Biochemist: The surface this nanobody covers is a patch of strands, with neighbouring loops and helices, on the small ribosomal subunit protein eS24 from Nanoarchaeota. Both chains are numbered sequentially, without an antibody numbering scheme.

The target, possibly one domain of the protein, is: MDIKILERRENKLLNREEVYAIADHRGEPTPKREDIKKKVAAMIGKSEDLIVVLKIISSYGLQRSKVILHVYNSKEDMMKVEPKYILKRNKIIQ

The starting nanobody is: QVQLVETGGGLVQPGGSLRLSCTASGFSSDYYSMTWYRQAPGKQRELVAVIQLSTGYTNYTDSVRGRFTISRDNTKNMVYLQMNSLKPEDTAVYYCNVGYSDSWGQGTQVTVSS

This is the structural model for those sequences.
Amino acid sequence: MDIKILERRENKLLNREEVYAIADHRGEPTPKREDIKKKVAAMIGKSEDLIVVLKIISSYGLQRSKVILHVYNSKEDMMKVEPKYILKRNKIIQ
Amino acid sequence: QVQLVETGGGLVQPGGSLRLSCTASGFSSDYYSMTWYRQAPGKQRELVAVIQLSTGYTNYTDSVRGRFTISRDNTKNMVYLQMNSLKPEDTAVYYCNVGYSDSWGQGTQVTVSS
Repeated sequence: MDIKILERRENKLLNREEVYAIADHRGEPTPKREDIKKKVAAMIGKSEDLIVVLKIISSYGLQRSKVILHVYNSKEDMMKVEPKYILKRNKIIQ
Repeated sequence: QVQLVETGGGLVQPGGSLRLSCTASGFSSDYYSMTWYRQAPGKQRELVAVIQLSTGYTNYTDSVRGRFTISRDNTKNMVYLQMNSLKPEDTAVYYCNVGYSDSWGQGTQVTVSS
């Protein structure tokens, strides 16, 4: 799986960076949130626990997915803003 | 596809008030945020106010804090920007956005002048 970051947009009002990326997964199923989070963390030099995968939008027949991520400056900022079910989906809380 | 329609702009005198509305369609989840931006002629689009739709968290850029209030209608995917004590420097086209980089509406013009 190859990830290309298309845009990084700072949202100072939410104290996060909003990241828009393409995951190219030719010959593979749609990637899991954990795999995407791990790869993006390595690419941008941030801890995985500061990253939320918000949405994965797959294009049928193209083996590519659009990915929307949020990268926070701190866990406190993340917990203040992110809905609980997104935190659960990202395994940040139970 | 997400579609955004901004309404409520107009011409007002300094000190006046307007309420902008953002109607969003083409998505059905409340885990996104809604952000109001504005763009004056010859300037870059700037952040004004944000609301996280599910938690109700809000924030504002410093130049509008205390004068503008962002809110939502829980039943309609509709977000409002109540603008009070308007100043000439608030003159701009106002846009709303739901956190998808490719979804912008036409905007609504706000003009504050005597």

Structural biologist: That patch mixes exposed hydrophobic side chains with charged ones, and all three CDRs reach it, along with some framework. Every structure and binding effect here is computed, not measured. Each step makes a mutation in the running best and is judged against it.

Biochemist: What does S54N do in CDR2?

Structural biologist: Predicted binding is reduced, so we keep the starting design. The binder's Ser54 rests against the target's Pro83, whereas asparagine only grazes it. The binder's Gln52 gains a hydrogen bond to the target's Val81 backbone, but a polar amide is probably a poor partner for the proline ring.

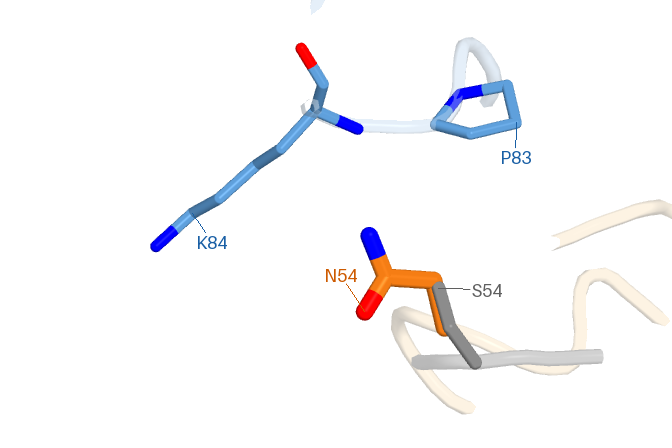
S54N near the target's Pro83 and Lys84, with the old binder laid onto the new pose, the old side chain gray, the new one orange and target residues blue. Each close-up shows one of several predicted models, with close polar atoms joined by dashes; the text goes by what most predictions agree on, which may be fewer bonds.

Biochemist: What about V98L in CDR3?

Structural biologist: It is predicted to be helpful and becomes the running best. Neither valine nor leucine makes a lasting contact with the target, so the contacts don't explain the gain. Leucine might help shape the loop, but that is a guess.

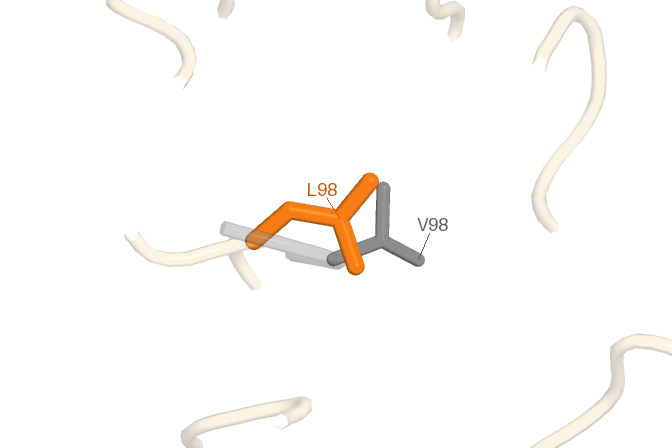
V98L, with no target residue close enough to be drawn.

Biochemist: How does Y57M fare in CDR2?

Structural biologist: This variant is expected to be a weaker binder and is set aside. The binder's Tyr57 lies across the target's Leu14, Lys80 and Val81, while methionine touches only Leu14. A thin chain seems unable to replace the broad ring, even with an added hydrogen bond from the binder's Ser33 to the target's Arg16.

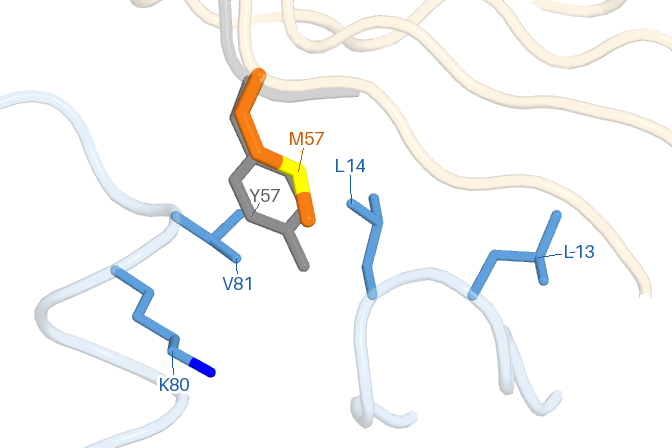
Y57M with the target's Leu13, Leu14, Lys80 and Val81.

Biochemist: And Y57R at the same position?

Structural biologist: It is predicted to diminish binding sharply, so tyrosine stays. Arginine trades the ring's packing for a hydrogen bond to the backbone of the target's Lys80, and the binder's Gln52 leaves the target's Pro83. The binder's Ser33 and Asp102 gain hydrogen bonds to the target's Arg16 and Tyr20, respectively, but these apparently cannot repay the lost hydrophobic cover.

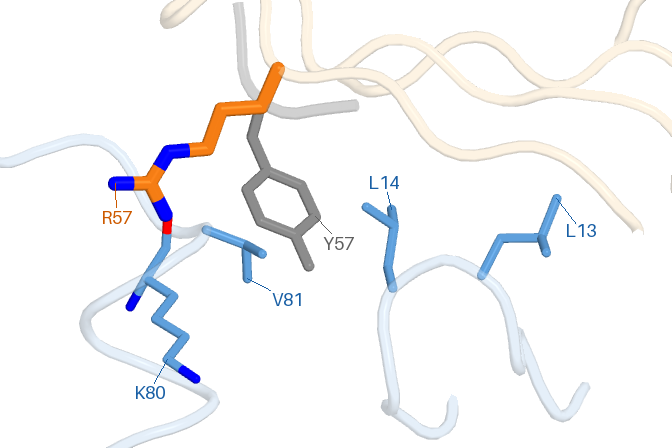
Y57R beside the target's Leu13, Leu14, Lys80 and Val81.

Biochemist: What happens with Q52D, also in CDR2?

Structural biologist: Predicted binding is greatly reduced, and we keep glutamine. The binder's Gln52 sits against the target's Pro83, whereas the shorter, charged aspartate merely brushes Arg16, Val81 and Pro83. CDR1 also loses its hydrogen bonds from Asp30 to the target's Tyr85 and from Tyr31 to the target's Lys55, suggesting that the binder's seating shifts.

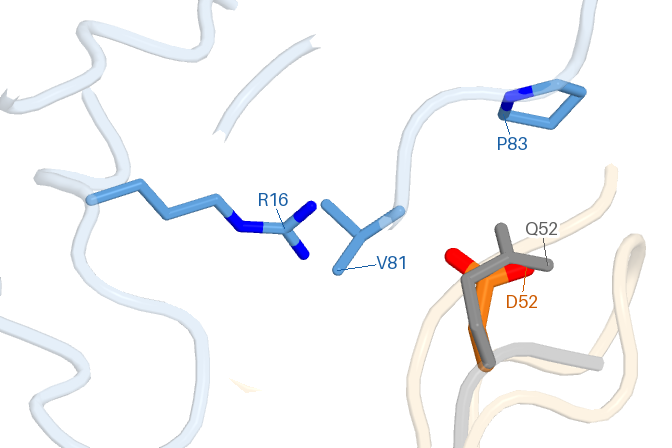
Q52D with the target's Arg16, Val81 and Pro83.

Biochemist: Where does S54Y take us?

Structural biologist: It is predicted to boost binding and joins V98L in the running best. Serine meets only the target's Pro83, but tyrosine reaches the target's Tyr85 as well. Aromatic rings stack well against proline and one another, so the extra covered surface is a likely reason.

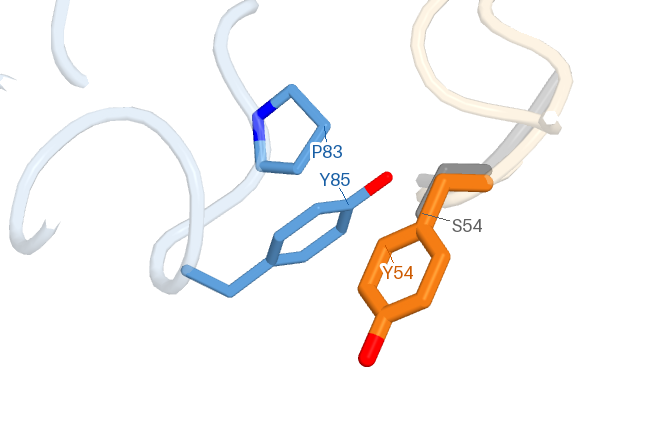
S54Y with the target's Pro83 and Tyr85.

Biochemist: With that tyrosine in place, what does Q52D do?

Structural biologist: It is predicted to be very harmful and is discarded. Glutamine leans on the target's Pro83, but with aspartate the complex has no reliable predicted arrangement, so I can't assign new contacts.

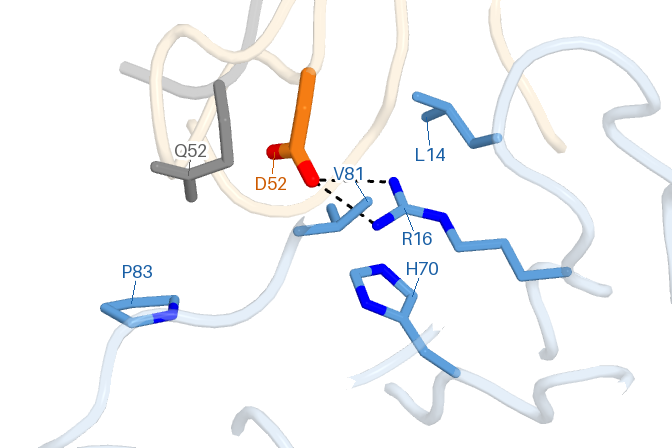
Q52D with the target's Leu14, Arg16, His70, Val81 and Pro83.

Biochemist: And Y57R in this background?

Structural biologist: Predicted binding is reduced, leaving the running best as it is. Here the binder's Tyr57 covers the target's Leu14 and Val81. Arginine keeps Val81 and hydrogen-bonds to the Lys80 backbone, but gives up Leu14.

Elsewhere, the binder's Ser33 gains a hydrogen bond to the target's Glu18, and its Gln52 to the target's Arg16 and Val81 backbone. Meanwhile the binder's Tyr31, Leu47 and Gln52 lose packing against the target's Ile86, Lys12 and Pro83, respectively. Again, hydrogen bonds seem a poor exchange for that packing.

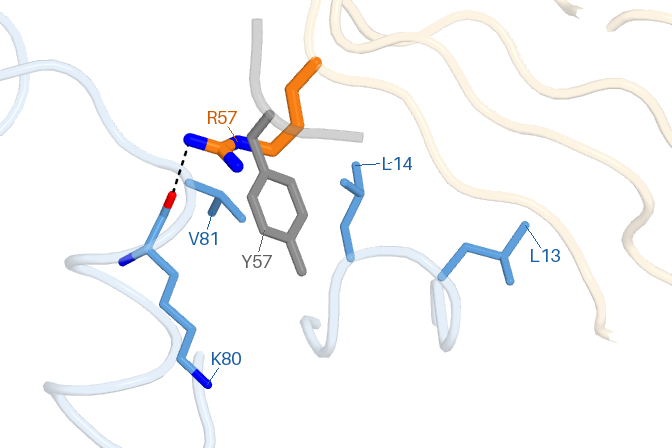
Y57R among the target's Leu13, Leu14, Lys80 and Val81.

Biochemist: What is the effect of D102G in CDR3?

Structural biologist: Predicted binding is improved, and the mutation is carried forward with V98L and S54Y. The binder's Asp102 hydrogen-bonds to the target's Tyr20, while glycine has no persistent contact, so those contacts don't account for the gain. Shedding a charge or freeing the backbone might let the loop settle better.

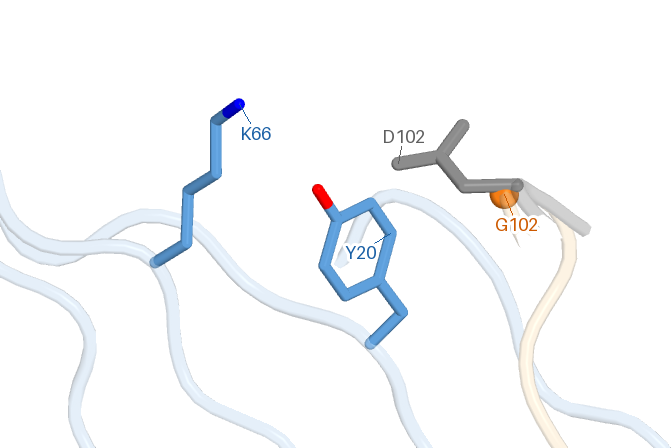
D102G with the target's Tyr20 and Lys66.

Biochemist: How about T35S, at the end of CDR1?

Structural biologist: The serine variant is expected to be a weaker binder, so threonine stays. The binder's Thr35 hydrogen-bonds to the target's Asn11, which serine scarcely touches, and framework Leu47 loses contact with the target's Lys12. Both side chains carry a hydroxyl, but threonine's methyl may hold it in position.

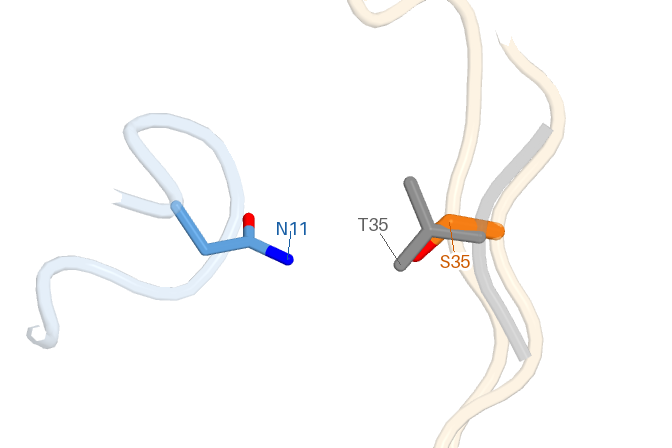
T35S with the target's Asn11.

Biochemist: What comes of N59I in CDR2?

Structural biologist: It is predicted to diminish binding severely and is dropped. The binder's Asn59 both lies against the target's Leu13 and hydrogen-bonds to its backbone. Isoleucine's side chain cannot make that bond, which may matter, though the variant has no trustworthy pose to inspect.

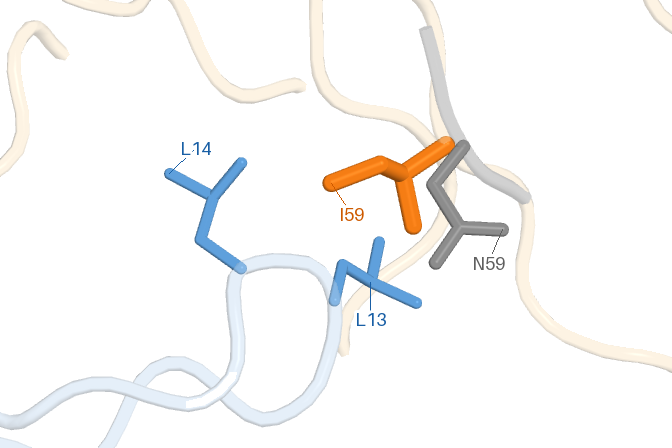
N59I near the target's Leu13 and Leu14, with the variant laid onto the earlier design's pose.

Biochemist: What does Y57M do in the current running best?

Structural biologist: We expect a much weaker binder, and tyrosine is retained. Methionine reaches the target's Leu14 and Val81 but loses the ring's contact with Lys80. The hydrogen bond from the binder's Tyr31 to the target's Lys55 goes too. With arginine also falling short, this site seems to want a broad, flat side chain.

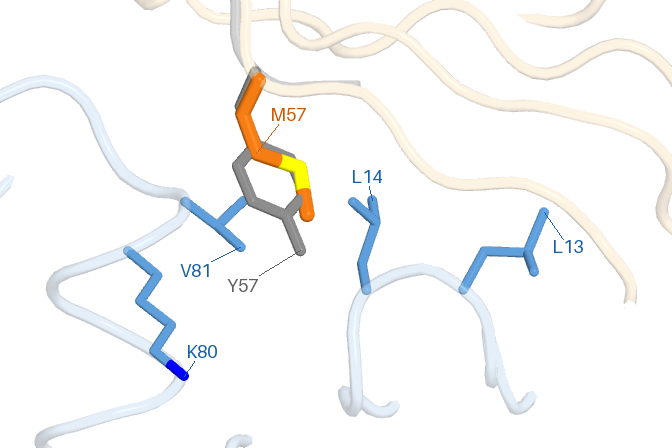
Y57M beside the target's Leu13, Leu14, Lys80 and Val81.

Biochemist: And Q52D, now that Gly102 is present in the binder?

Structural biologist: Predicted binding is greatly reduced, so glutamine remains. It touches the target's Val81 and Pro83, whereas aspartate keeps Val81, loses Pro83 and forms a salt bridge with the target's Arg16. The binder's Tyr100 also gains a hydrogen bond to the target's His70.

However, CDR1's hydrogen bonds to the target's Tyr85 and Lys55 disappear, as does the binder's Leu47 contact with the target's Asn11. I infer that a short, charged side chain here unsettles the wider interface, even when it finds an opposite charge.

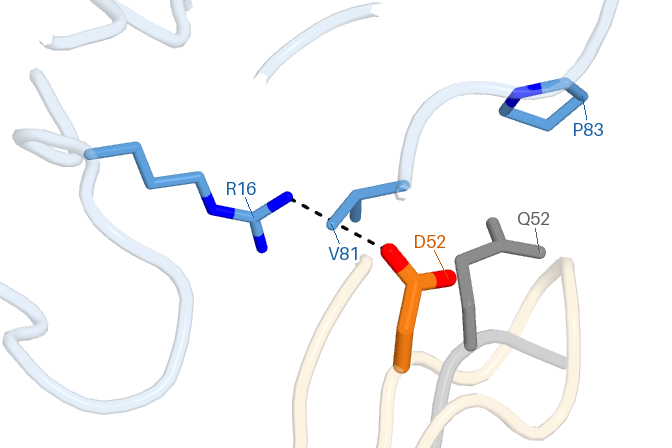
Q52D among the target's Arg16, Val81 and Pro83.

Biochemist: How does Y100K fare in CDR3?

Structural biologist: It is predicted to be harmful and isn't kept. The binder's Tyr100 nestles against the target's Tyr20 and Ile68, while lysine only skims those two and Arg9. The target's Tyr20 picks up a hydrogen bond from the binder's Gly99 backbone and contact with its Ser101, but these apparently don't replace the ring.

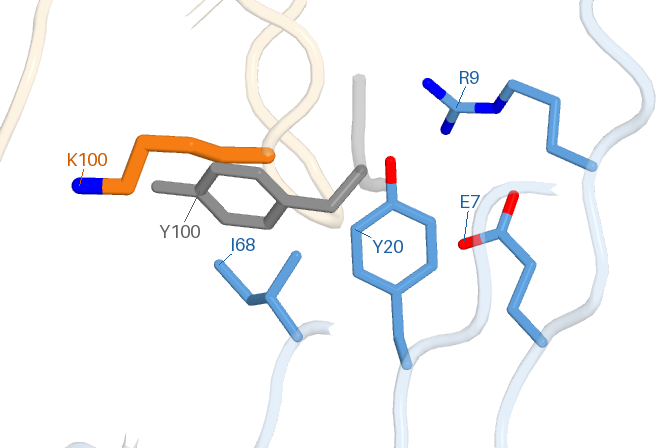
Y100K with the target's Glu7, Arg9, Tyr20 and Ile68.

Biochemist: And Y100N?

Structural biologist: Predicted binding is strongly reduced, so the running best stands. Asparagine keeps the tyrosine's contact with the target's Ile68 but not with Tyr20, and the binder's Ser101 loses a hydrogen bond to the target's Glu7. Both substitutions suggest that a ring is the better way to span this hydrophobic pair.

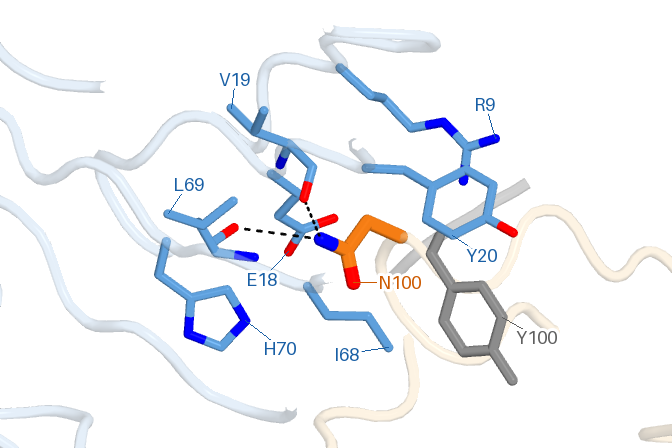
Y100N with the target's Arg9, Glu18, Val19, Tyr20, Ile68, Leu69 and His70.

Biochemist: What about N59Y?

Structural biologist: It is predicted to be very harmful and is set aside. As with isoleucine, no dependable pose emerges. Both replacements remove the amide that bonds to the backbone of the target's Leu13, so a compact hydrogen-bonding group probably matters more here than hydrophobic bulk.

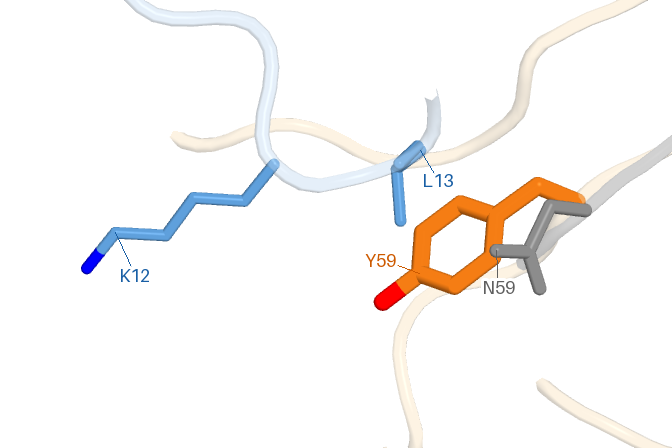
N59Y near the target's Lys12 and Leu13, with the variant laid onto the earlier design's pose.

Biochemist: What does Y54F do?

Structural biologist: It is predicted to diminish binding, so the binder keeps Tyr54. Both rings lie against the target's Pro83 and Tyr85, and the contacts leave the difference unexplained. The hydroxyl seems to contribute, although no hydrogen-bond partner is evident.

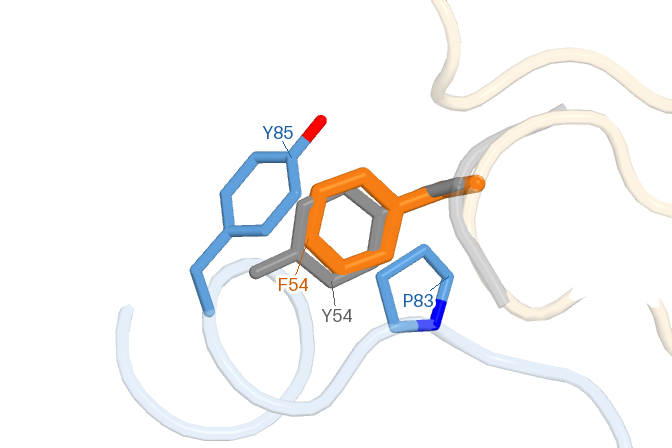
Y54F with the target's Pro83 and Tyr85.

Biochemist: Which design comes out best overall?

Structural biologist: The one carrying S54Y, V98L and D102G. It is expected to be a much stronger binder than the starting nanobody, and its interface is predicted with confidence.

Its sequence is: QVQLVETGGGLVQPGGSLRLSCTASGFSSDYYSMTWYRQAPGKQRELVAVIQLYTGYTNYTDSVRGRFTISRDNTKNMVYLQMNSLKPEDTAVYYCNLGYSGSWGQGTQVTVSS

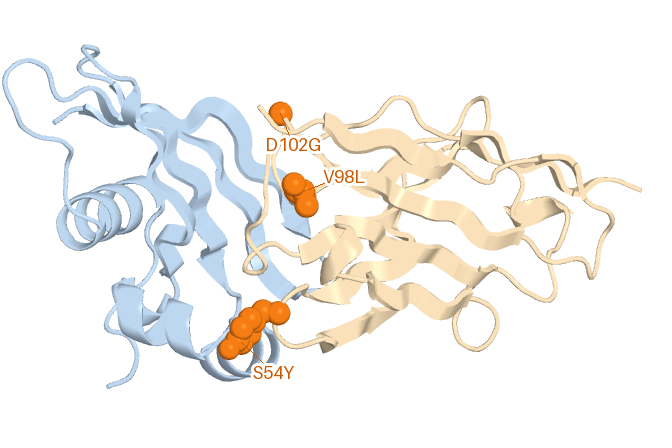
The whole final complex, with the target pale blue, the binder pale orange and side chains that differ from the start as orange spheres.

Biochemist: So what does this target want from a binder?

Structural biologist: The predictions favor tyrosines over its exposed hydrophobic patches: binder position 54 on the target's Pro83 and Tyr85, position 57 across Leu14, Lys80 and Val81, and position 100 against Tyr20 and Ile68. They also favor well-placed neutral polar residues: the binder's Gln52 against the target's Val81 and Pro83, its Asn59 bonded to the Leu13 backbone, and its Thr35 bonded to Asn11. Binder Leu98 and Gly102 are preferred too, without steady contacts to explain why.

Other contacts are modelled but untested by mutation. The binder's Asp30, Tyr31 and Tyr32 together meet the target's Leu54, Lys55, Tyr85 and Ile86, and its Leu47 and Val50 cover the target's Asn11 to Leu14 stretch. Its Asn97 and Ser101 hydrogen-bond to the target's Arg9 and Glu7, respectively.

On the binder, the predictions argue against aspartate at 52, isoleucine or tyrosine at 59, serine at 35, and asparagine or phenylalanine at 54. They also discourage swapping the rings at 57 and 100 for flexible or polar side chains, even when new hydrogen bonds appear in return.